# Editing a three-helix minibinder against an NTF2-family protein

The target is a nuclear transport factor 2 family protein from Bacteroidota.

Target sequence: MKKICLFLLLIVAIFSGYSQDSETSDEQQIKNVINLFFKSLETRDTVLMKQTTMVEAQIWRRRNYKQPVEVDMRFSKDDLPLMPTDPKITEIPTRVDVLAGEGIAVAYAPYNLWEDGEFSHCGIDVFTLFEINGHWKIVSTAYTVERENCDESTGEN

Starting binder sequence: MPKFVNLDDPDDIRDDVRDAYNRDDPADVVAYVPVALDLAAADPDSPKIQRLRERLLRVLALVEAR

In silico complex, binder last:
């Protein structure tokens, strides 16, 4: 009985560790890429922006505070030349929900945004990522902009 | 030539300046500086308008450095 119980404990430990590490690793890498993308905005770091985001990535914006609602698109590369002139952008998600598989991912991230320490707006970020040569990279974004009814939280429900 | 400016939304001014800069059109970029100065004078208590003015002056400095 002792040998069988010890053997079963070893099997459960190995299985649990393997399963958790695999799923957590991809999700952790994707969340890290998204955090580095937010860091690039805060530090106005064009090198970090290009490391996390394809320069050809489309950026879709839905400005919900407009009447009627306005939708527009630009490329990530369109922002790069003037990025050094941006305010200090602090963008903080309240959560980041990730679905990943087969070298593609989507991340859904409600957010609040401050400019130079002053609250600006909130909304929802949606990121599409690919795994390319062993690294996850943002290939498109879509986001909404709200100017009212923002909770202005920095995380945790 | 810059489009008519939407004075109620600094984001539209920012977008127009980005597009002019990316077209390598320094005359259009420079034309937005007086607009920003007029906005800042008209609404001196708006931090958002004051920040837009400061950003446009930094963009002007980049144009002059090219």

Every structure and every effect on binding described here is computed, not measured, and any of them may turn out to be mistaken.

## N22Y and L62A

In the variant carrying N22Y and L62A, the interaction with the target is predicted to be greatly weakened. The binder's N22 sits on helix 1, where its side chain hydrogen-bonds to the backbone of the target's D78. The binder's L62, on helix 3, rests against the target's T85. With both changes in place, the model finds no placement reliable enough to show what Y22 or A62 would touch. Tyrosine is much bulkier than asparagine and alanine much smaller than leucine, so a poorer fit at either end is a reasonable inference, but the pair was made together and neither change can be singled out. The starting design remains the best design so far.

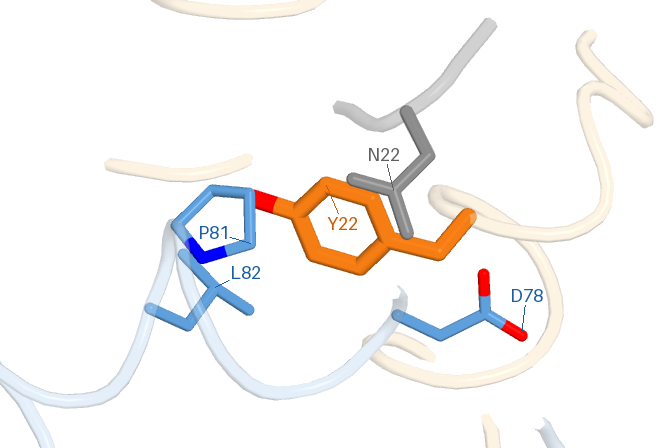
Close-up of N22Y, with the old side chain in gray, the new one in orange and the target's D78, P81 and L82 in blue. Throughout, dashed lines are the polar contacts of just the one model drawn; the text goes by what most predictions agree on, which may be fewer bonds.

## D11M and R55F

As a variant of the best design so far, the binder with D11M and R55F is predicted to be a much weaker binder of the target. D11, on helix 1, forms a salt bridge with the target's R147. R55, on helix 3, forms one with the target's D86 and also lies against P87. The variant has no dependable modelled pose, so the contacts of M11 and F55 are unknown. Both changes swap a charged side chain for a neutral one opposite a partner of opposite charge, and losing that attraction probably hurts. How much each contributes is unresolved. Neither change is kept.

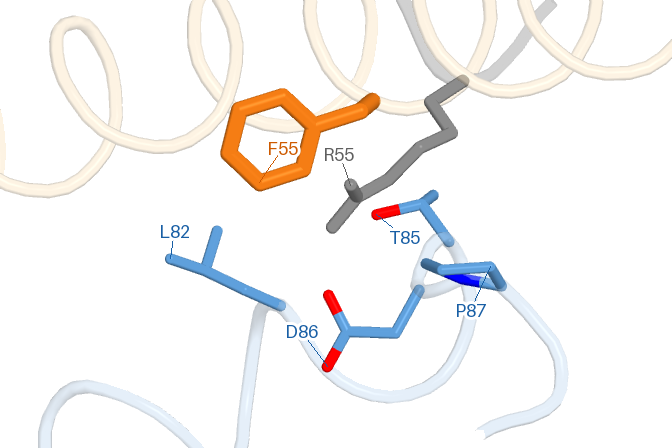
Close-up of R55F, with the target's L82, T85, D86 and P87.

## A42R

A42R. Predicted affinity for the target: improved. The binder's residue 42 lies on helix 2 and has no lasting contact with the target, either as alanine or as arginine. Elsewhere, the binder's D9 gives up a salt bridge with the target's R63 and a hydrogen bond to Y65, which would not by itself suggest a gain. The contacts therefore don't explain the improvement. A42R is carried forward, and the design containing it becomes the best design so far.

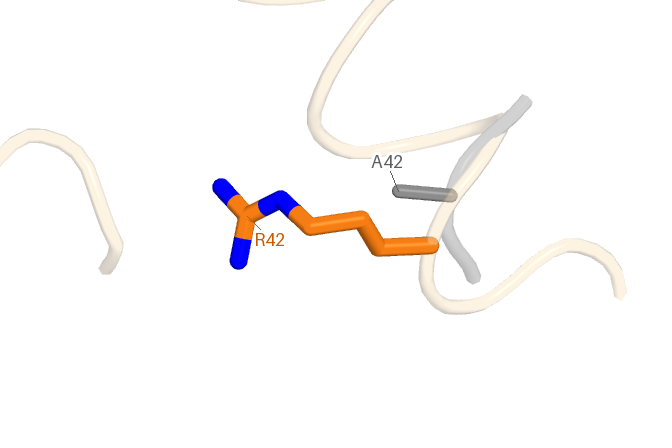
Close-up of A42R, where no target residue is close enough to be drawn.

## V59K

If this binder is edited by V59K, it is predicted to bind the target far less strongly. V59 sits on helix 3 and nestles against the target's L82 and T85. No trustworthy pose emerges for the lysine version, so its new surroundings can't be described. The likely problem is that a long, charged side chain replaces a compact greasy one beside a leucine. The change is dropped, and the A42R design stays in front.

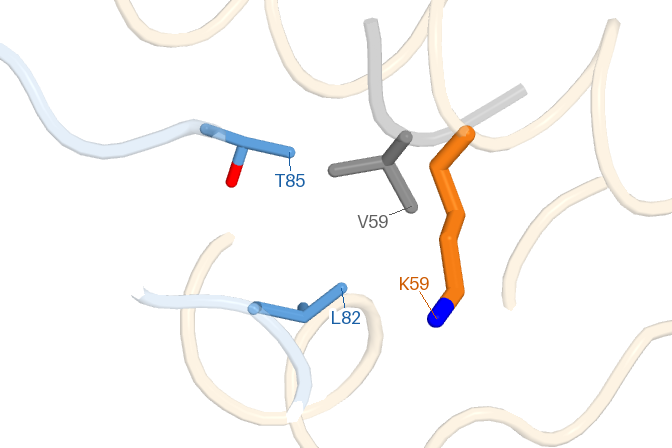
Close-up of V59K, laid onto the earlier design's pose, with the target's L82 and T85.

## R51E

The predicted effect of R51E on binding is strongly unfavorable. R51, on helix 3, forms a salt bridge with the target's E115 and lies along both E115 and D116. The model can't settle on a pose for the glutamate variant. Reversing the charge here would set an acid among the target's acids, so repulsion in place of attraction is the natural inference. R51 is retained.

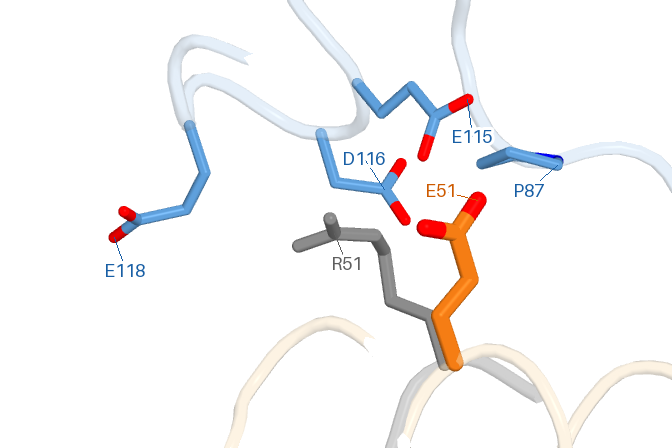
Close-up of R51E, laid onto the earlier design's pose, with the target's P87, E115, D116 and E118.

## D11E

It is D11E that is being evaluated here, and the resulting binder is predicted to be about as tight a binder of the target as the best design so far. D11 makes a salt bridge from helix 1 to the target's R147. As glutamate, the residue has only marginal contact with R63, Y65 and R147, so the well-formed salt bridge is gone. The negative charge remains, though, close to two positively charged target residues, which may be why little changes. With no predicted gain, the aspartate stays.

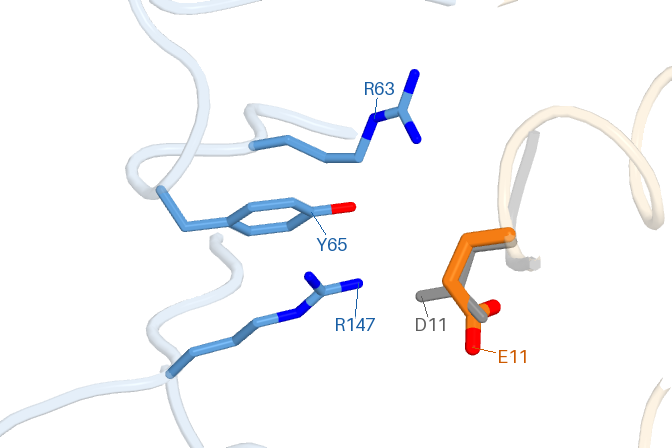
Close-up of D11E, with the target's R63, Y65 and R147.

## R55Y

In the R55Y variant, the interaction with the target is predicted to be weakened. From helix 3, R55 hydrogen-bonds to the target's T85, forms a salt bridge with D86 and lies against both. Tyrosine keeps only the packing on T85. Around it, the binder's V59 loses its own contact with T85, while R14 gains a salt bridge with the target's E115 and moves out of the range of like-charged R61, and R18 now touches L82. Those gains evidently don't compensate in the prediction. An uncharged ring can't replace arginine's salt bridge to D86, which plausibly accounts for the loss. R55 is kept.

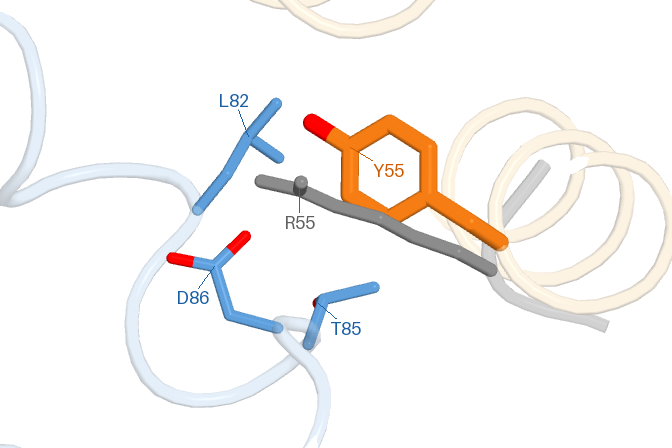
Close-up of R55Y, with the target's L82, T85 and D86.

## R18L and K48R

As a variant of the best design so far, the binder with R18L and K48R is predicted to be a much weaker binder of the target. R18, on helix 1, forms a salt bridge with the target's D79 and packs against D78, despite having the like-charged R74 nearby. K48, on helix 3, pairs with the target's E115 and sits near R147. No pose of the variant can be relied on. Leucine removes a positive charge from an acidic patch, whereas K48R preserves the charge, so R18L looks the likelier culprit, but nothing here separates the two. Both are discarded.

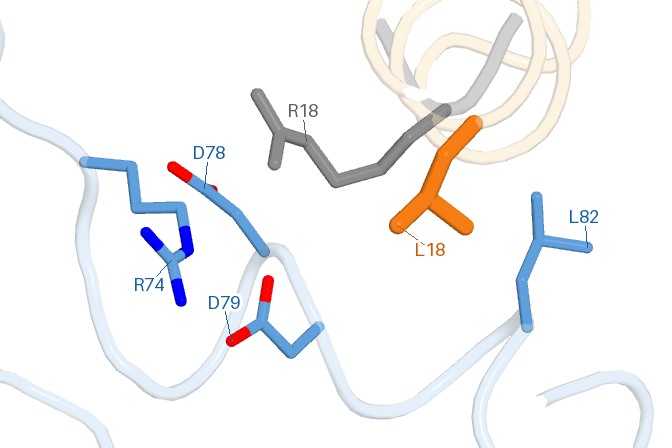
Close-up of R18L, laid onto the earlier design's pose, with the target's R74, D78, D79 and L82.

## R18Y and R58Y

R18Y with R58Y. Predicted affinity for the target: much worsened. As before, R18 pairs with the target's D79 and packs on D78. R58, on helix 3, uses its side chain to hydrogen-bond to the backbone of the target's T85 and also packs against that residue. The doubly changed binder yields no pose solid enough to interpret. Each change trades a flexible, positively charged side chain for a neutral aromatic one, and the loss of R18's salt bridge is a plausible part of the cost. The effects of the two remain entangled, and both arginines stay.

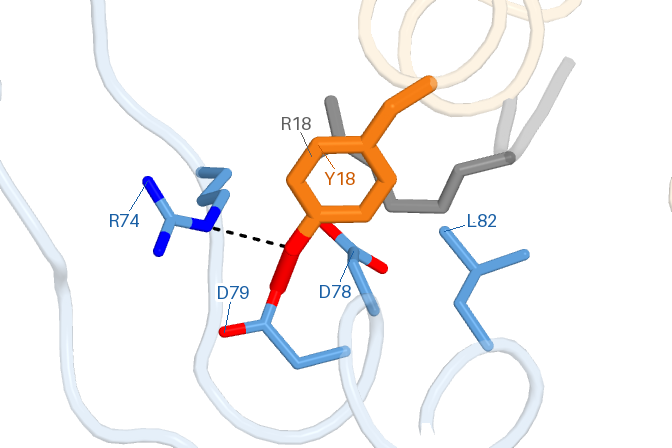
Close-up of R18Y, with the target's R74, D78, D79 and L82.

## R51E and V59L

If this binder is edited by R51E and V59L together, it is predicted to bind the target far less strongly. R51 supplies the salt bridge to the target's E115, and V59 packs on L82 and T85. Once more, the modelled pose is too uncertain for new contacts to be read. R51E on its own was already predicted to be severely damaging in this same design, so the charge reversal is enough to account for the result. V59L, a mild swap of one greasy side chain for a slightly larger one, can't be judged from this pairing. The best design so far is unchanged.

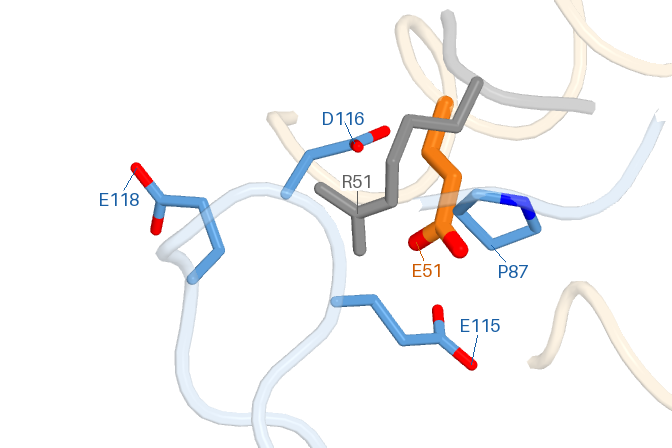
Close-up of R51E, laid onto the earlier design's pose, with the target's P87, E115, D116 and E118.

## D12R and R51D

The predicted effect of D12R with R51D on binding is strongly unfavorable. D12, on helix 1, forms salt bridges with the target's R63 and K66, though the acidic E70 is close by. R51 again faces the target's E115 and D116. No reliable pose is available for the variant. Both changes reverse a charge opposite partners it had attracted, so repulsion at both sites is the likely reason. R51D resembles the harmful R51E, but the share belonging to D12R remains unknown. Neither is adopted.

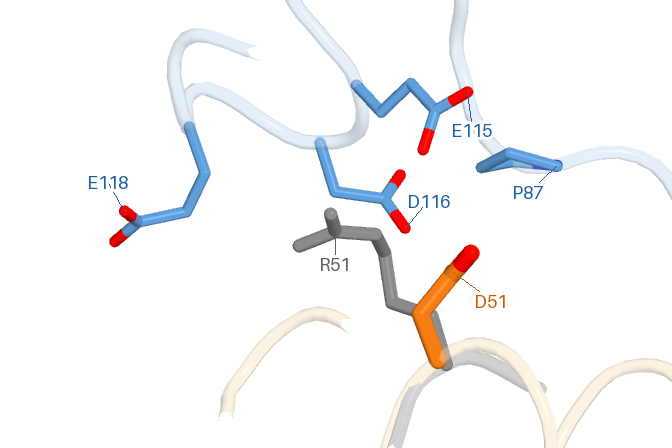
Close-up of R51D, laid onto the earlier design's pose, with the target's P87, E115, D116 and E118.

## D11I

It is D11I that is being evaluated here, and the resulting binder is predicted to be a looser binder of the target than the best design so far. The salt bridge between the binder's D11 and the target's R147 disappears, and I11 makes only faint contact with E115, S120 and R147. The whole pose moves. D12 picks up a salt bridge with R147 and a hydrogen bond to Y65, and R14 packs on P87, but D9 loses its salt bridge with K66. Two like-charge approaches, D12 to E70 and R14 to R61, also ease. Isoleucine can't pair with arginine, which probably matters here, since glutamate at this position was predicted to be tolerated. D11 stays.

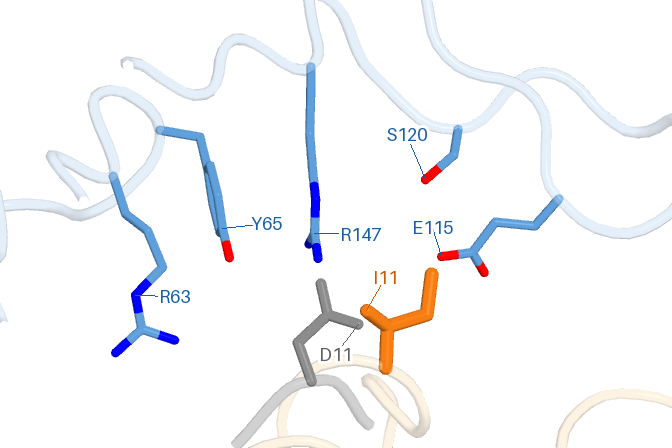
Close-up of D11I, with the target's R63, Y65, E115, S120 and R147.

## N22S and K48G

In the variant with N22S and K48G, the interaction with the target is predicted to be greatly weakened. N22 provides the side-chain hydrogen bond to the backbone of the target's D78, and K48 the salt bridge to E115. The variant's pose is too poorly defined to show what replaces them. Serine is polar but shorter than asparagine, while glycine has no side chain with which to pair with E115, so lost reach is a fair inference for both. The pairing leaves their separate effects open. Both original residues remain.

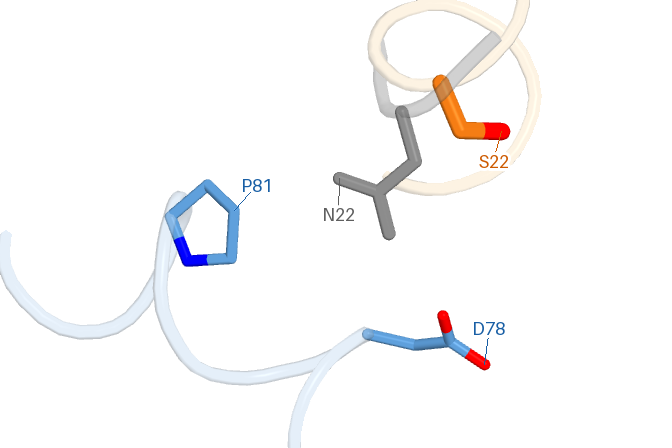
Close-up of N22S, with the target's D78 and P81.

## P34D and R58A

As a variant of the best design so far, the binder with P34D and R58A is predicted to be about equally effective. Residue 34, on helix 2, has no lasting contact with the target before or after. At position 58, the side-chain hydrogen bond to the backbone of T85 is lost, but alanine still packs on T85. Nearby, D9 gains a salt bridge with R63 and both packs on and hydrogen-bonds to Y65. Against that, D11 loses its salt bridge with R147 and P47 its contact with E118, while R14 is no longer close to R61. Gains and losses may simply balance, and a hidden effect of P34D can't be excluded. Neither change is carried forward.

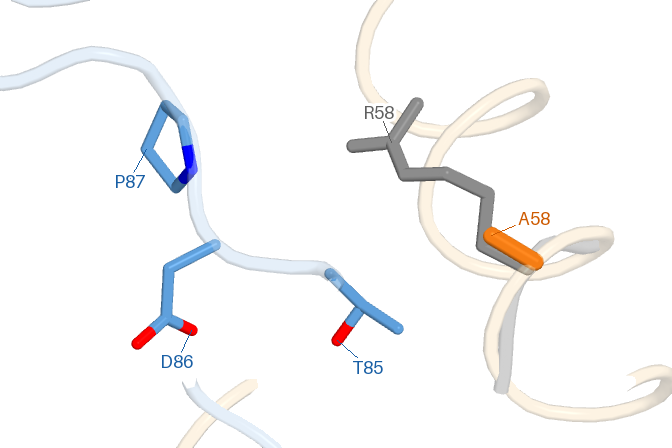
Close-up of R58A, with the target's T85, D86 and P87.

## F4H and A31R

F4H with A31R. Predicted affinity for the target: improved. Residue 4 lies in the loop before helix 1 and had no lasting target contact as phenylalanine; as histidine it comes only marginally near E70. Residue 31, on helix 2, touches nothing on the target in either form. The pose shifts, and N22 now packs on D78. D9 loses its salt bridge with K66, and while D12 and R14 move away from like-charged E70 and R61, D11 now nears E115 and R18 nears R61. This mixed picture doesn't clearly explain the gain, nor say which change brings it. Both are carried forward alongside A42R, giving a new best design so far.

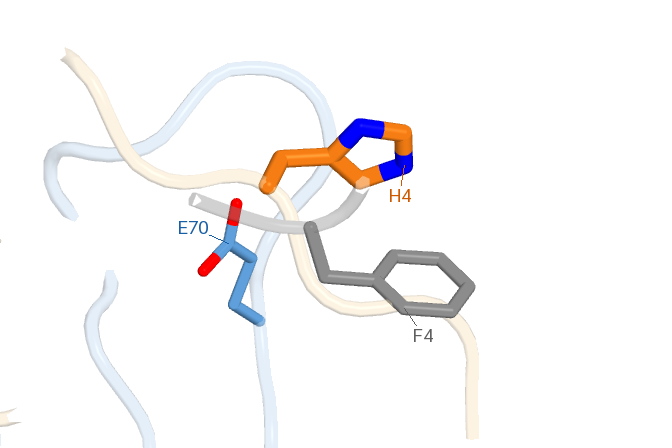
Close-up of F4H, with the target's E70.

## Y32W

If this binder is edited by Y32W, it is predicted to bind the target far less strongly. Residue 32 is on helix 2 and has no lasting contact with the target as tyrosine or as tryptophan. Elsewhere, R18 gains packing on the target's L82, and K48 loses its salt bridge with E115. That single lost salt bridge seems too little to explain so large a drop. Tryptophan is bulkier than tyrosine, so a disturbance within the binder itself is possible, though the contacts can't show it. The tyrosine is kept.

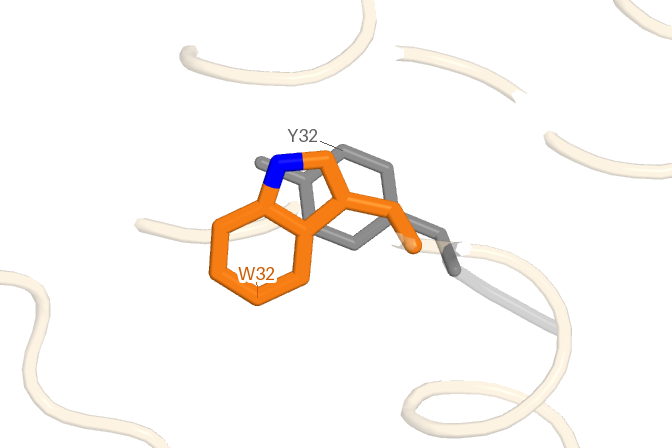
Close-up of Y32W, where no target residue is close enough to be drawn.

## V17I and V29T

The predicted effect of V17I with V29T on binding is favorable. V17, on helix 1, only grazes the target's L82, and isoleucine does the same. Residue 29, on helix 2, stays clear of the target in both forms. The one difference at the interface is that R18 now packs on D79, the residue it already pairs with. That is a small adjustment, and the contacts don't fully explain the gain or divide it between the two changes. Both are carried forward with A42R, F4H and A31R, and the best design so far is updated.

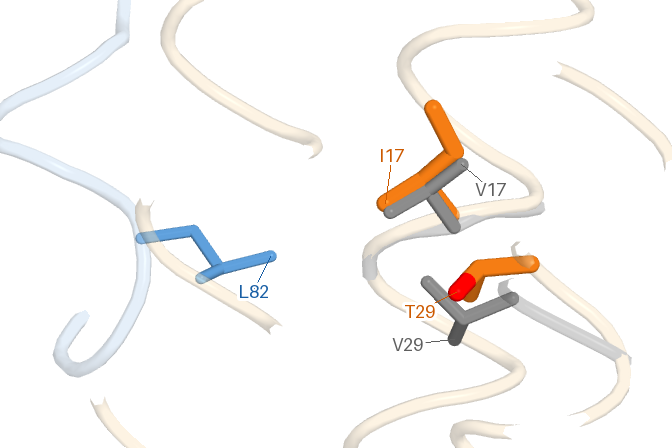
Close-up of V17I and V29T, with the target's L82.

## Y21L and R55E

It is Y21L with R55E that is being evaluated here, and the resulting binder is predicted to be a much looser binder of the target than the best design so far. Y21, on helix 1, packs on the target's P81. R55 packs on L82 and T85, hydrogen-bonds to T85 and forms a salt bridge with D86. The variant's pose can't be trusted enough to list new contacts. Glutamate would face D86 with a like charge, a likely source of trouble, while the effect of losing Y21's aromatic ring can't be separated from it. Both changes are rejected.

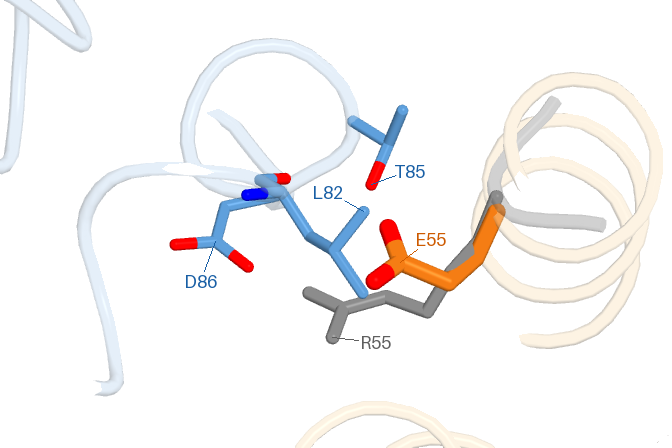
Close-up of R55E, laid onto the earlier design's pose, with the target's L82, T85 and D86.

## The final design

The overall best design carries A42R, F4H, A31R, V17I and V29T, and is predicted to bind far more strongly than the starting binder.

Final binder sequence: MPKHVNLDDPDDIRDDIRDAYNRDDPADTVRYVPVALDLAARDPDSPKIQRLRERLLRVLALVEAR

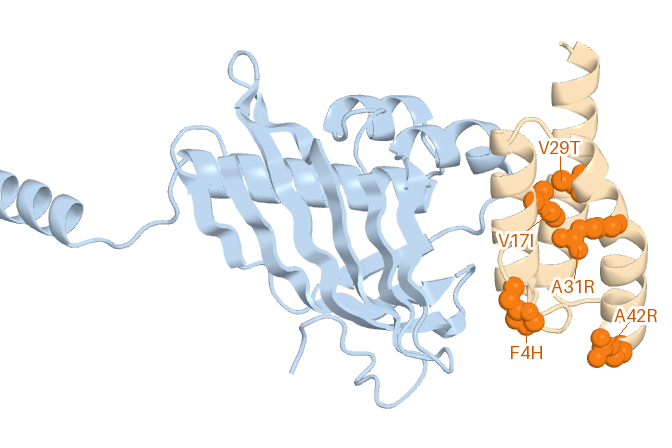
The whole final complex, with the target in pale blue, the binder in pale orange and the side chains that differ from the start as orange spheres.

## What this target wants from a binder

The predictions favor a binder whose charges mirror the target's. Along the loop and helix 1, acids suit a basic stretch: in the final model, D9 and D11 pair with the target's R147, D12 with R63 and K66, and D15 with R61. At position 11 the charge seems to matter more than the exact length, since glutamate was predicted to hold its own and isoleucine was not.

Elsewhere the target is acidic and calls for basic side chains. R18 pairs with D79, R51 with D116 and R55 with D86. Position 51 gives the clearest warning, because an acid there was predicted to be ruinous even as a lone change. At 55, tyrosine alone was predicted to weaken binding, and phenylalanine and glutamate fared badly in combinations. The case for R18 is suggestive only, as it was always changed alongside another residue. R58 may be more forgiving: its swap to alanine was predicted to be neutral, though P34D came with it.

Between these charges lies a small greasy patch around the target's P81, L82 and T85, met by Y21, V59 and L62. The predictions argue against a lysine at 59, while the limits at 21 and 62 are untested in isolation. N22, whose side chain reaches the backbone of D78, is best left alone for now, though it too was changed only in company.

Finally, every change that was kept lies at a position with little or no direct contact with the target. The predictions favor preserving the matched charges and the greasy patch while exploring the surrounding positions, with care: Y32W shows that a residue far from the target can still be predicted to cost a great deal.